Researcher: A loop tryptophan stands out at this site on the divergent 4Fe-4S mono-cluster domain-containing protein from Staphylococcus.

The target is: MAKKYTGSDINVYFEPKRCVHATECVRGLSHVFDVNQRPWINPDNDTAEHIAEVVERCPSGALTYELASNEVESHDETRVTYGDNGEIFLYGDFSLVKDGEVMHLNRAILTTDETKTDDPPFYTKSFQGQSDKSRYYKSIQDDNEK

The starting minibinder is: MSEEEAREFAEEIIILAEMVAAESDNPEEAFRNYVRRNPESAGGDEDLIFEAVLRRLKKKGYDRLAEVLRQ

Predicted structure:
Amino acid sequence: MAKKYTGSDINVYFEPKRCVHATECVRGLSHVFDVNQRPWINPDNDTAEHIAEVVERCPSGALTYELASNEVESHDETRVTYGDNGEIFLYGDFSLVKDGEVMHLNRAILTTDETKTDDPPFYTKSFQGQSDKSRYYKSIQDDNEK
Amino acid sequence: MSEEEAREFAEEIIILAEMVAAESDNPEEAFRNYVRRNPESAGGDEDLIFEAVLRRLKKKGYDRLAEVLRQ
């Protein structure tokens, strides 16, 4: 379930299950997306315009926003881009049908590779761990001492 | 603080630890250091929050990482 971070001019929503740790948010506006604060997302620390721009860089759509003006993210075109590691990037305005439910989305990373997902069709592995880091995280994730 | 509040903080801590690890040359060390330092900043019961982090990691299948952190 997405968590809401309320601001005067913009609300930011974060869905943890879809976060691939691309880190565009913390790199883009560290005073808004600050790993050293609680809550870590502070929508009043910059303009709604800057925050929306950075949120749109989140490739998985784990971050979304809603403007106080009732404007929501919208695009004229939806683009599908293939990544180097089996990612299928969608960016635009589209609907995804999952388990008989329609999801209206602006961004997603999809995959057909079952080793890259805990919640098909979403790519859910760490984005920065595609090499040695990915194998490390997979190792500690699969080490179920049961 | 309530047990539900501790779980919410724990989920946040784990996500942020993953982001810090993603930026690090030593991901395991960065993850561990973040998790150990950041329950203190919640303004609540640090031990309750830390135990919630460990419980959440085990539920996600990160049992080895949870054991390492308990050291």

Modeller: Structures and outcomes here are computed rather than measured, with each effect drawn from a comparison of predicted interfaces. Each design is compared with the parent sequence, the best so far, which changes only when a design improves on it. Replaced residues are the binder's, and their contact partners are the target's.

Researcher: What about histidine in place of Ser24, glutamate in place of Tyr34 and aspartate in place of Asn38?

Modeller: Tyr34 rests on Val35 and hydrogen-bonds to its backbone, Ser24 grazes Lys133, and Asn38 brushes Val35 and Arg38. The set is predicted to be harmless, with no gain. The binder shifts and both new acids form salt bridges with Arg38, perhaps offsetting the lost tyrosine contacts.

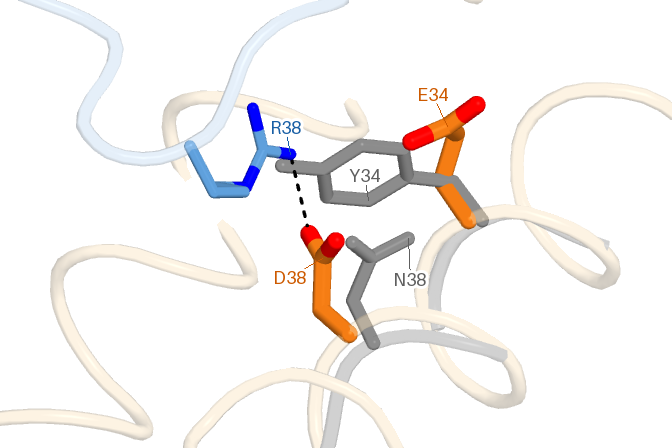
Glutamate in place of Tyr34 and aspartate in place of Asn38, with old side chains gray, new ones orange and target Arg38 blue. Only one of the repeated predictions is pictured each time, with dashes for its possible hydrogen bonds; the description keeps to bonds found in a majority of the models.

Researcher: And tryptophan in place of Ser24, the loop residue grazing Lys133?

Modeller: That design is less likely to bind, by the model. It has no reliable placement, so contacts cannot explain why.

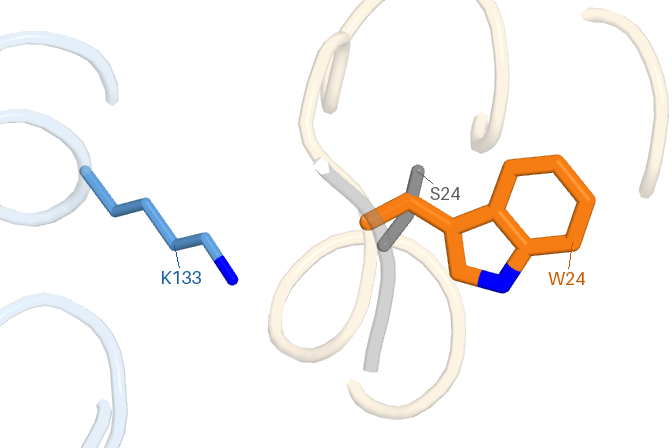
Tryptophan in place of Ser24, with target Lys133.

Researcher: What of lysine in place of Ala21, glutamate in place of Ala22 and leucine in place of Asp63?

Modeller: Only Ala22 has a steady partner, Gln128. The combination is predicted to be very harmful. The complex becomes uncertain, and no single replacement can be blamed.

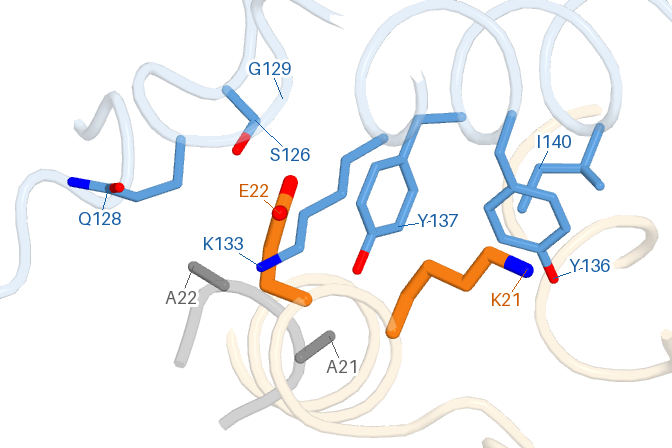
Glutamate in place of Ala22 and lysine in place of Ala21, with target residues including Gln128 and Lys133.

Researcher: How about tyrosine in place of Glu11, glutamine in place of Glu23 and tyrosine in place of Glu28?

Modeller: Of these, only Glu23 is engaged, hydrogen-bonding to Thr23 and forming a salt bridge with Arg27. By the model, binding is about as likely as before. In a shifted pose, Tyr11 meets Pro16 and Lys17 and Tyr28 meets Ile140, while Gln23 only skims Thr23. Gains and losses may cancel.

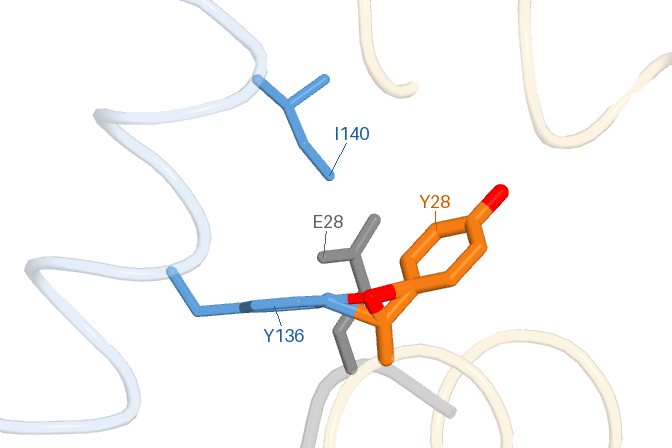
Tyrosine in place of Glu28, with target Tyr136 and Ile140.

Researcher: What does tryptophan in place of Leu16 do?

Modeller: Leu16, on the first helix, nestles against Val35 and Trp40, the loop tryptophan. The replacement is predicted to be very harmful. No dependable pose emerges, possibly because the double ring is too bulky here.

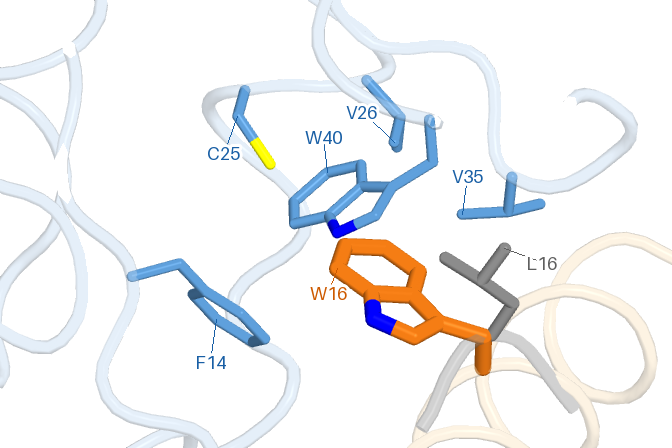
Tryptophan in place of Leu16, with target residues including Val35 and Trp40.

Researcher: And glutamate in place of Lys59?

Modeller: Lys59, on the third helix, has no lasting target contact. Reversing its charge is predicted to be harmless. Binder Tyr34 gains a hydrogen bond to Arg38, but the glutamate stays unengaged, probably explaining the tolerance.

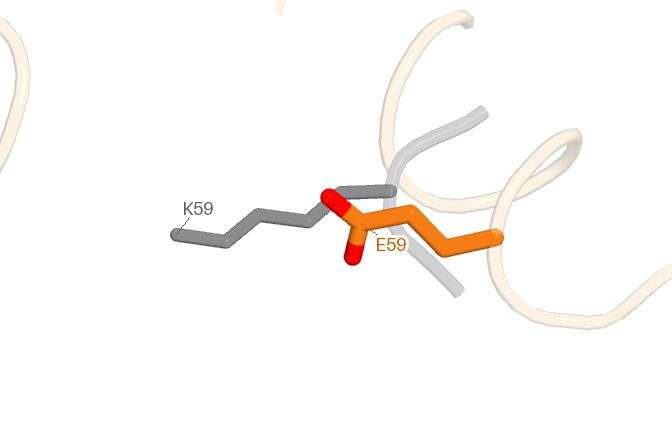
Glutamate in place of Lys59, with no target residue close enough to draw.

Researcher: What about tyrosine in place of Pro27?

Modeller: Pro27, on the second helix, leans on Tyr137. The model finds this design about as likely to bind as the parent sequence. The pose moves and the tyrosine finds no steady partner, suggesting the proline's contact is dispensable.

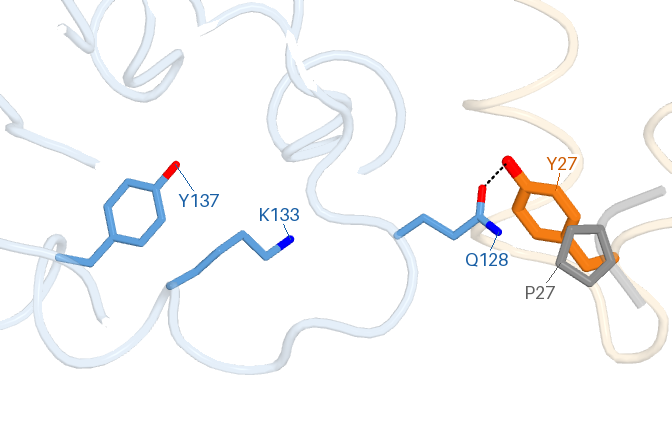
Tyrosine in place of Pro27, with target Gln128, Lys133 and Tyr137.

Researcher: And isoleucine in place of Leu16, against Val35 and Trp40?

Modeller: It is predicted to be harmful, and the binder's position becomes uncertain. Isoleucine matches leucine in size but branches nearer the backbone, so shape seems to matter as well as bulk.

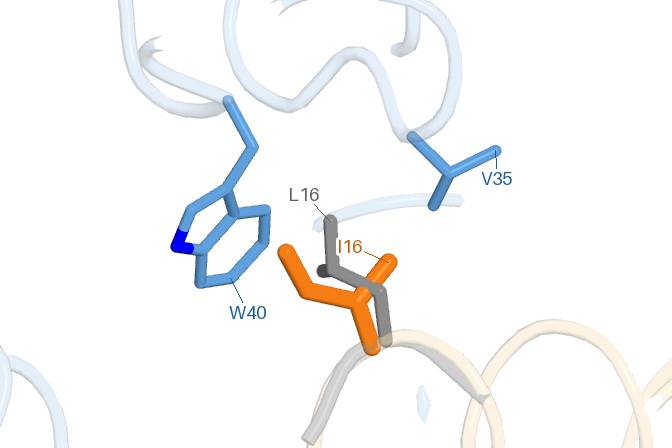
Isoleucine in place of Leu16, with target Val35 and Trp40.

Researcher: How does aspartate in place of Phe9 fare?

Modeller: Phe9, on the first helix, lies against Arg38. The replacement is predicted to be harmless. Aspartate merely brushes Lys3, so the ring's contact appears to contribute little.

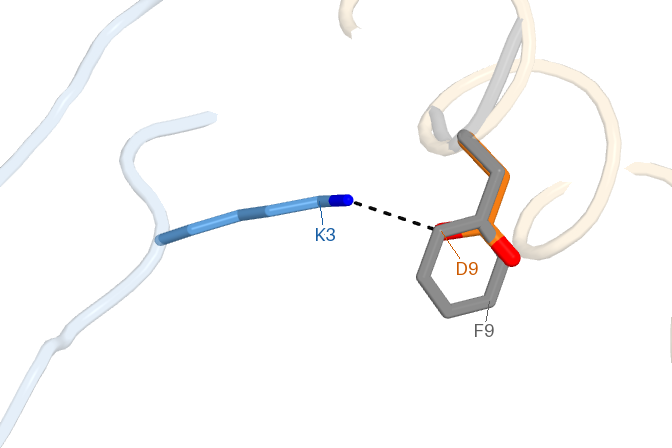
Aspartate in place of Phe9, with target Lys3.

Researcher: What about arginine in place of Tyr34, which hydrogen-bonds to Val35 from the second helix?

Modeller: Binding is less likely, by the model, and no pose is trustworthy. Arginine may lose the tyrosine's fit and be repelled by target Arg38, with which the earlier glutamate pairs.

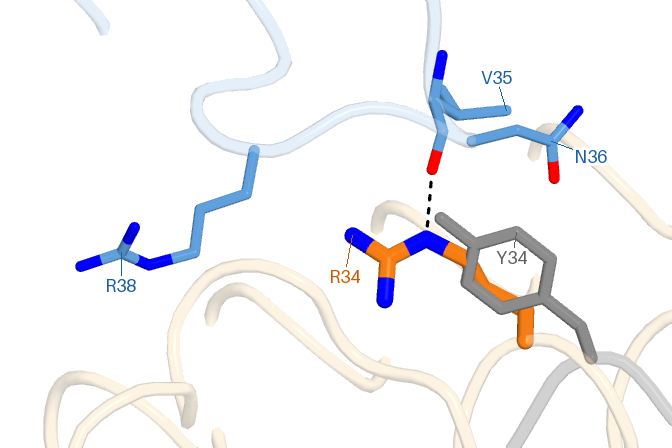
Arginine in place of Tyr34, with target Val35, Asn36 and Arg38.

Researcher: And threonine in place of Gly61?

Modeller: This loop glycine lightly touches Gln141. Threonine is predicted to be harmful, leaving the complex unresolved. The loop may need a backbone conformation that glycine adopts more easily.

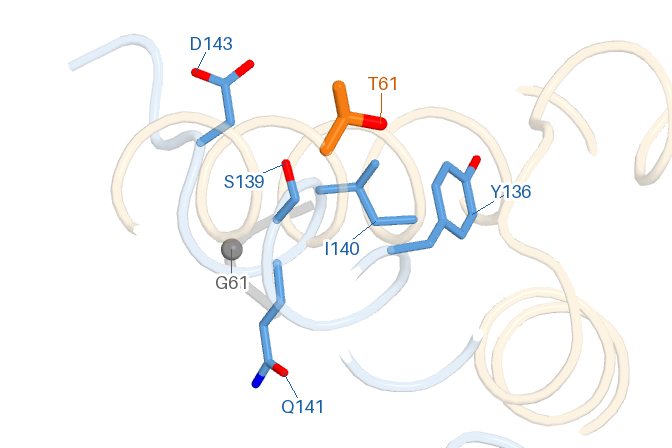
Threonine in place of Gly61, with target residues including Ile140 and Gln141.

Researcher: What of methionine in place of Glu23, the partner of Thr23 and Arg27?

Modeller: This design is more likely to bind, by the model, and becomes the parent sequence. Methionine gives up the hydrogen bond and salt bridge but lies against Thr23, Val26 and Arg27. Covering the nonpolar Val26 plausibly outweighs polar bonds that compete with water.

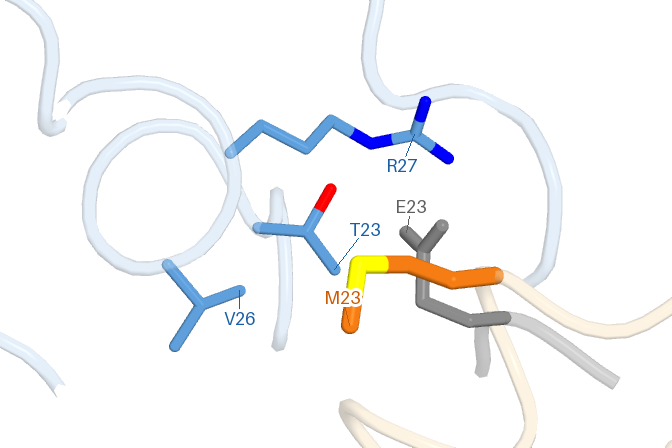
Methionine in place of Glu23, with target Thr23, Val26 and Arg27.

Researcher: How about phenylalanine in place of Ile15, glutamine in place of Glu18 and glutamate in place of Met23?

Modeller: Ile15 touches Phe14 and Pro16, Glu18 touches His21, and Met23 covers the Val26 patch. Together the replacements are predicted to be harmful. The pose shifts, Phe15 adds Trp40, Gln18 hydrogen-bonds to His21, and Glu23 pairs with Arg27 and Lys133 but misses Val26. Losing the methionine may contribute, though this design does not isolate it.

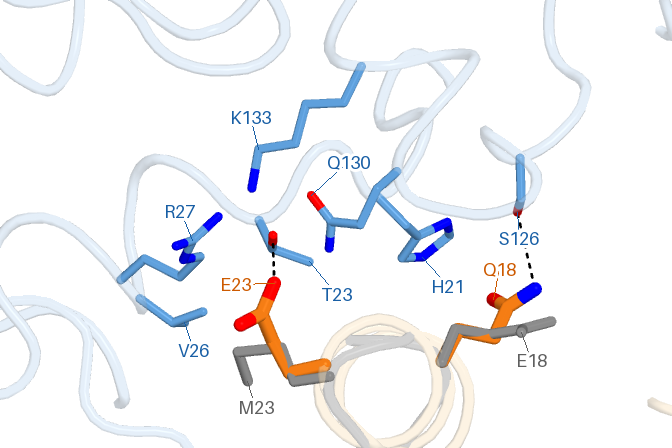
Glutamate in place of Met23 and glutamine in place of Glu18, with target residues including His21, Arg27 and Lys133.

Researcher: And lysine in place of Met19, aspartate in place of Val20 and aspartate in place of Glu40?

Modeller: Met19 sits among His21, Thr23, Cys25 and Val26, Val20 meets Val35, and Glu40 has no steady partner. By the model, the design is less likely to bind. The binder shifts, with Lys19 against His21, Val35 and Trp40, Asp20 against Val35, and Asp40 unengaged. Putting charges on this largely nonpolar surface probably costs them favorable contact with water.

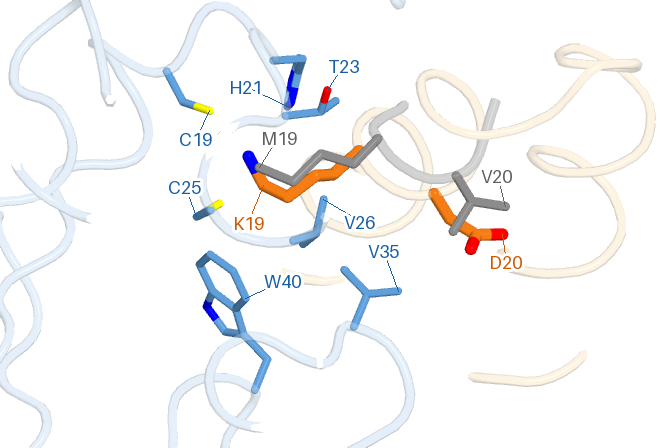
Lysine in place of Met19 and aspartate in place of Val20, with target residues including His21, Val35 and Trp40.

Researcher: What about tyrosine in place of Leu16, beside Val35 and Trp40?

Modeller: Binding becomes far less likely, by the model. Tyrosine keeps both partners and adds Arg38, but binder Glu12 loses Trp40 and binder Met19 loses Cys25. The larger ring may disturb how the helix seats.

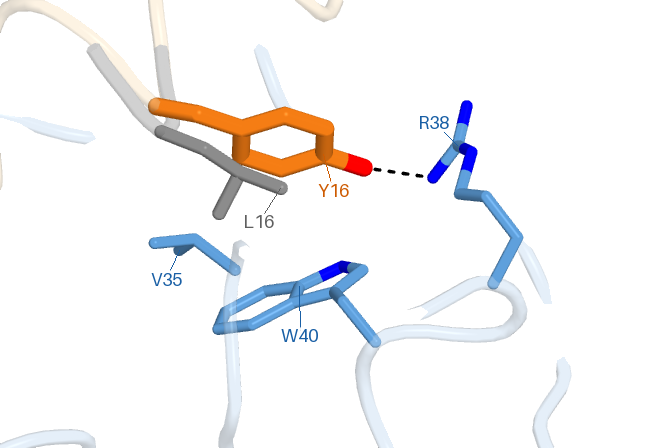
Tyrosine in place of Leu16, with target Val35, Arg38 and Trp40.

Researcher: What of tyrosine in place of Glu8, leucine in place of Glu12 and aspartate in place of Glu18?

Modeller: Glu8 has no regular partner, Glu12 hydrogen-bonds to Trp40, and Glu18 rests on His21. This set is predicted to be very harmful. With no credible pose, the cause remains open.

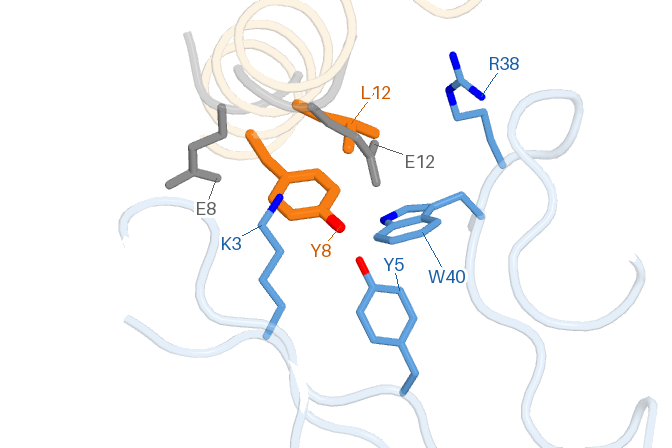
Leucine in place of Glu12 and tyrosine in place of Glu8, with target Lys3, Tyr5, Arg38 and Trp40.

Researcher: And isoleucine in place of Tyr34, which both touches Val35 and bonds to its backbone?

Modeller: The model makes this design much less likely to bind. Isoleucine still touches Val35, but its side chain offers neither tyrosine's hydrogen bond nor the earlier glutamate's salt bridge. Nonpolar contact alone seems insufficient here.

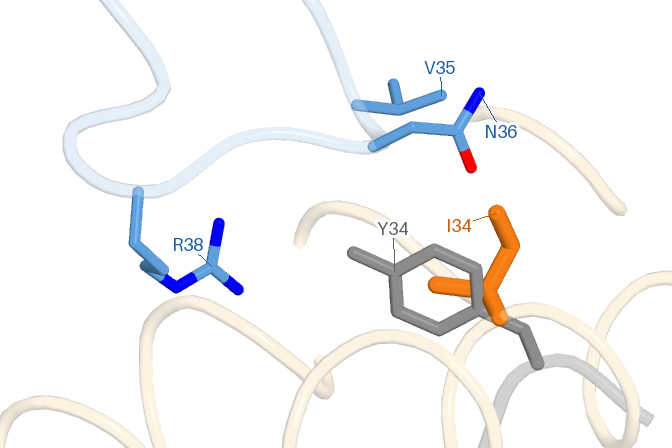
Isoleucine in place of Tyr34, with target Val35, Asn36 and Arg38.

Researcher: How about phenylalanine in place of Glu18, arginine in place of Ser41 and valine in place of Leu69?

Modeller: Only Glu18 has a consistent contact, with His21. The set is predicted to be helpful, and all three enter the parent sequence. Phe18 meets His21, Ser126 and Gln128, Arg41 grazes Gln37 and Arg38, and Val69 stays unengaged. Elsewhere, binder Ile15 reaches His21 and binder Lys60 forms a salt bridge with Asp118. The ring's broad surface may help, but the credit cannot be divided.

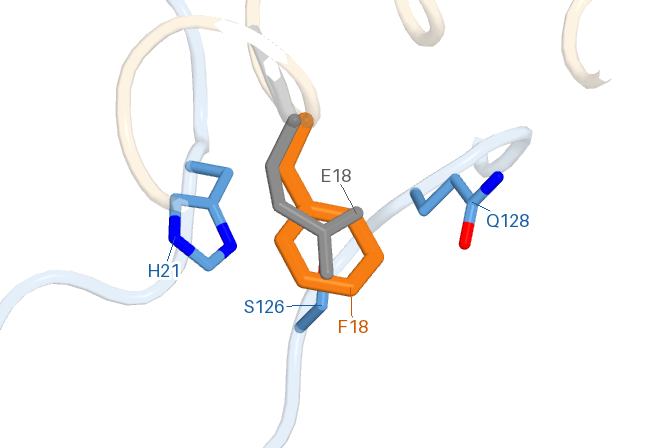
Phenylalanine in place of Glu18, with target His21, Ser126 and Gln128.

Researcher: And isoleucine in place of Glu12, which lies against Trp40?

Modeller: By the model, binding is more likely, so the replacement is kept. Isoleucine instead contacts Lys3 and Phe14 on the target's strands. A nonpolar side chain probably suits that aromatic ring and the lysine's hydrocarbon stem.

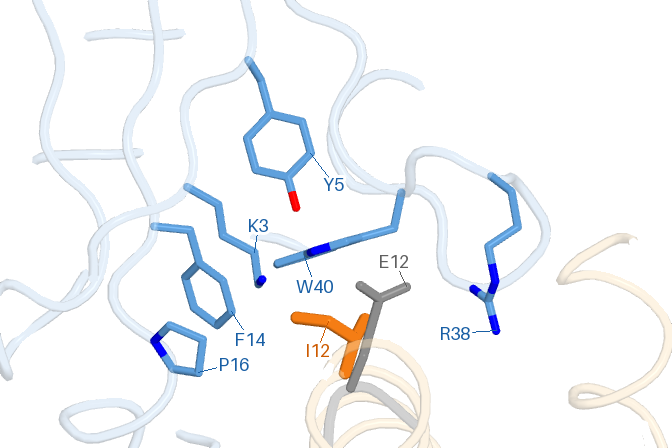
Isoleucine in place of Glu12, with target residues including Lys3, Phe14 and Trp40.

Researcher: Which design is best overall?

Modeller: The one carrying Ile12, Phe18, Met23, Arg41 and Val69. By the model, it is far more likely to bind than the start, and its interface is confidently predicted.

Its sequence is: MSEEEAREFAEIIIILAFMVAAMSDNPEEAFRNYVRRNPERAGGDEDLIFEAVLRRLKKKGYDRLAEVVRQ

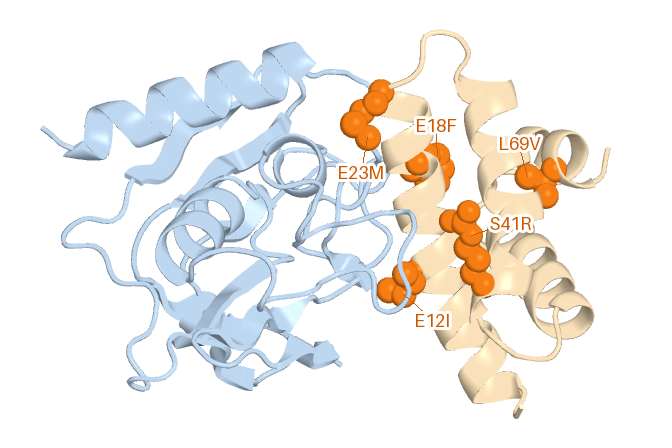
The whole final complex, with the target pale blue, the binder pale orange and side chains that differ from the start as orange spheres.

Researcher: What does this target want from a binder?

Modeller: The predictions favor a mostly nonpolar face on the binder's first helix. Ile12 and Ile15 cover target Phe14, Phe18 meets target His21, Met19 and Met23 cover target Thr23 and Val26, and Leu16 and Val20 sit on target Val35, with Leu16 also reaching Trp40. Polar support comes from binder Tyr34 bonding to the backbone of target Val35, and possibly from binder Lys60 pairing with target Asp118.

On the binder, the predictions favor keeping leucine at 16 over isoleucine, tyrosine or tryptophan, and tyrosine at 34 over arginine or isoleucine. They also argue against tryptophan at 24, threonine at 61 and, less certainly because those replacements come in groups, charges at 19 through 22.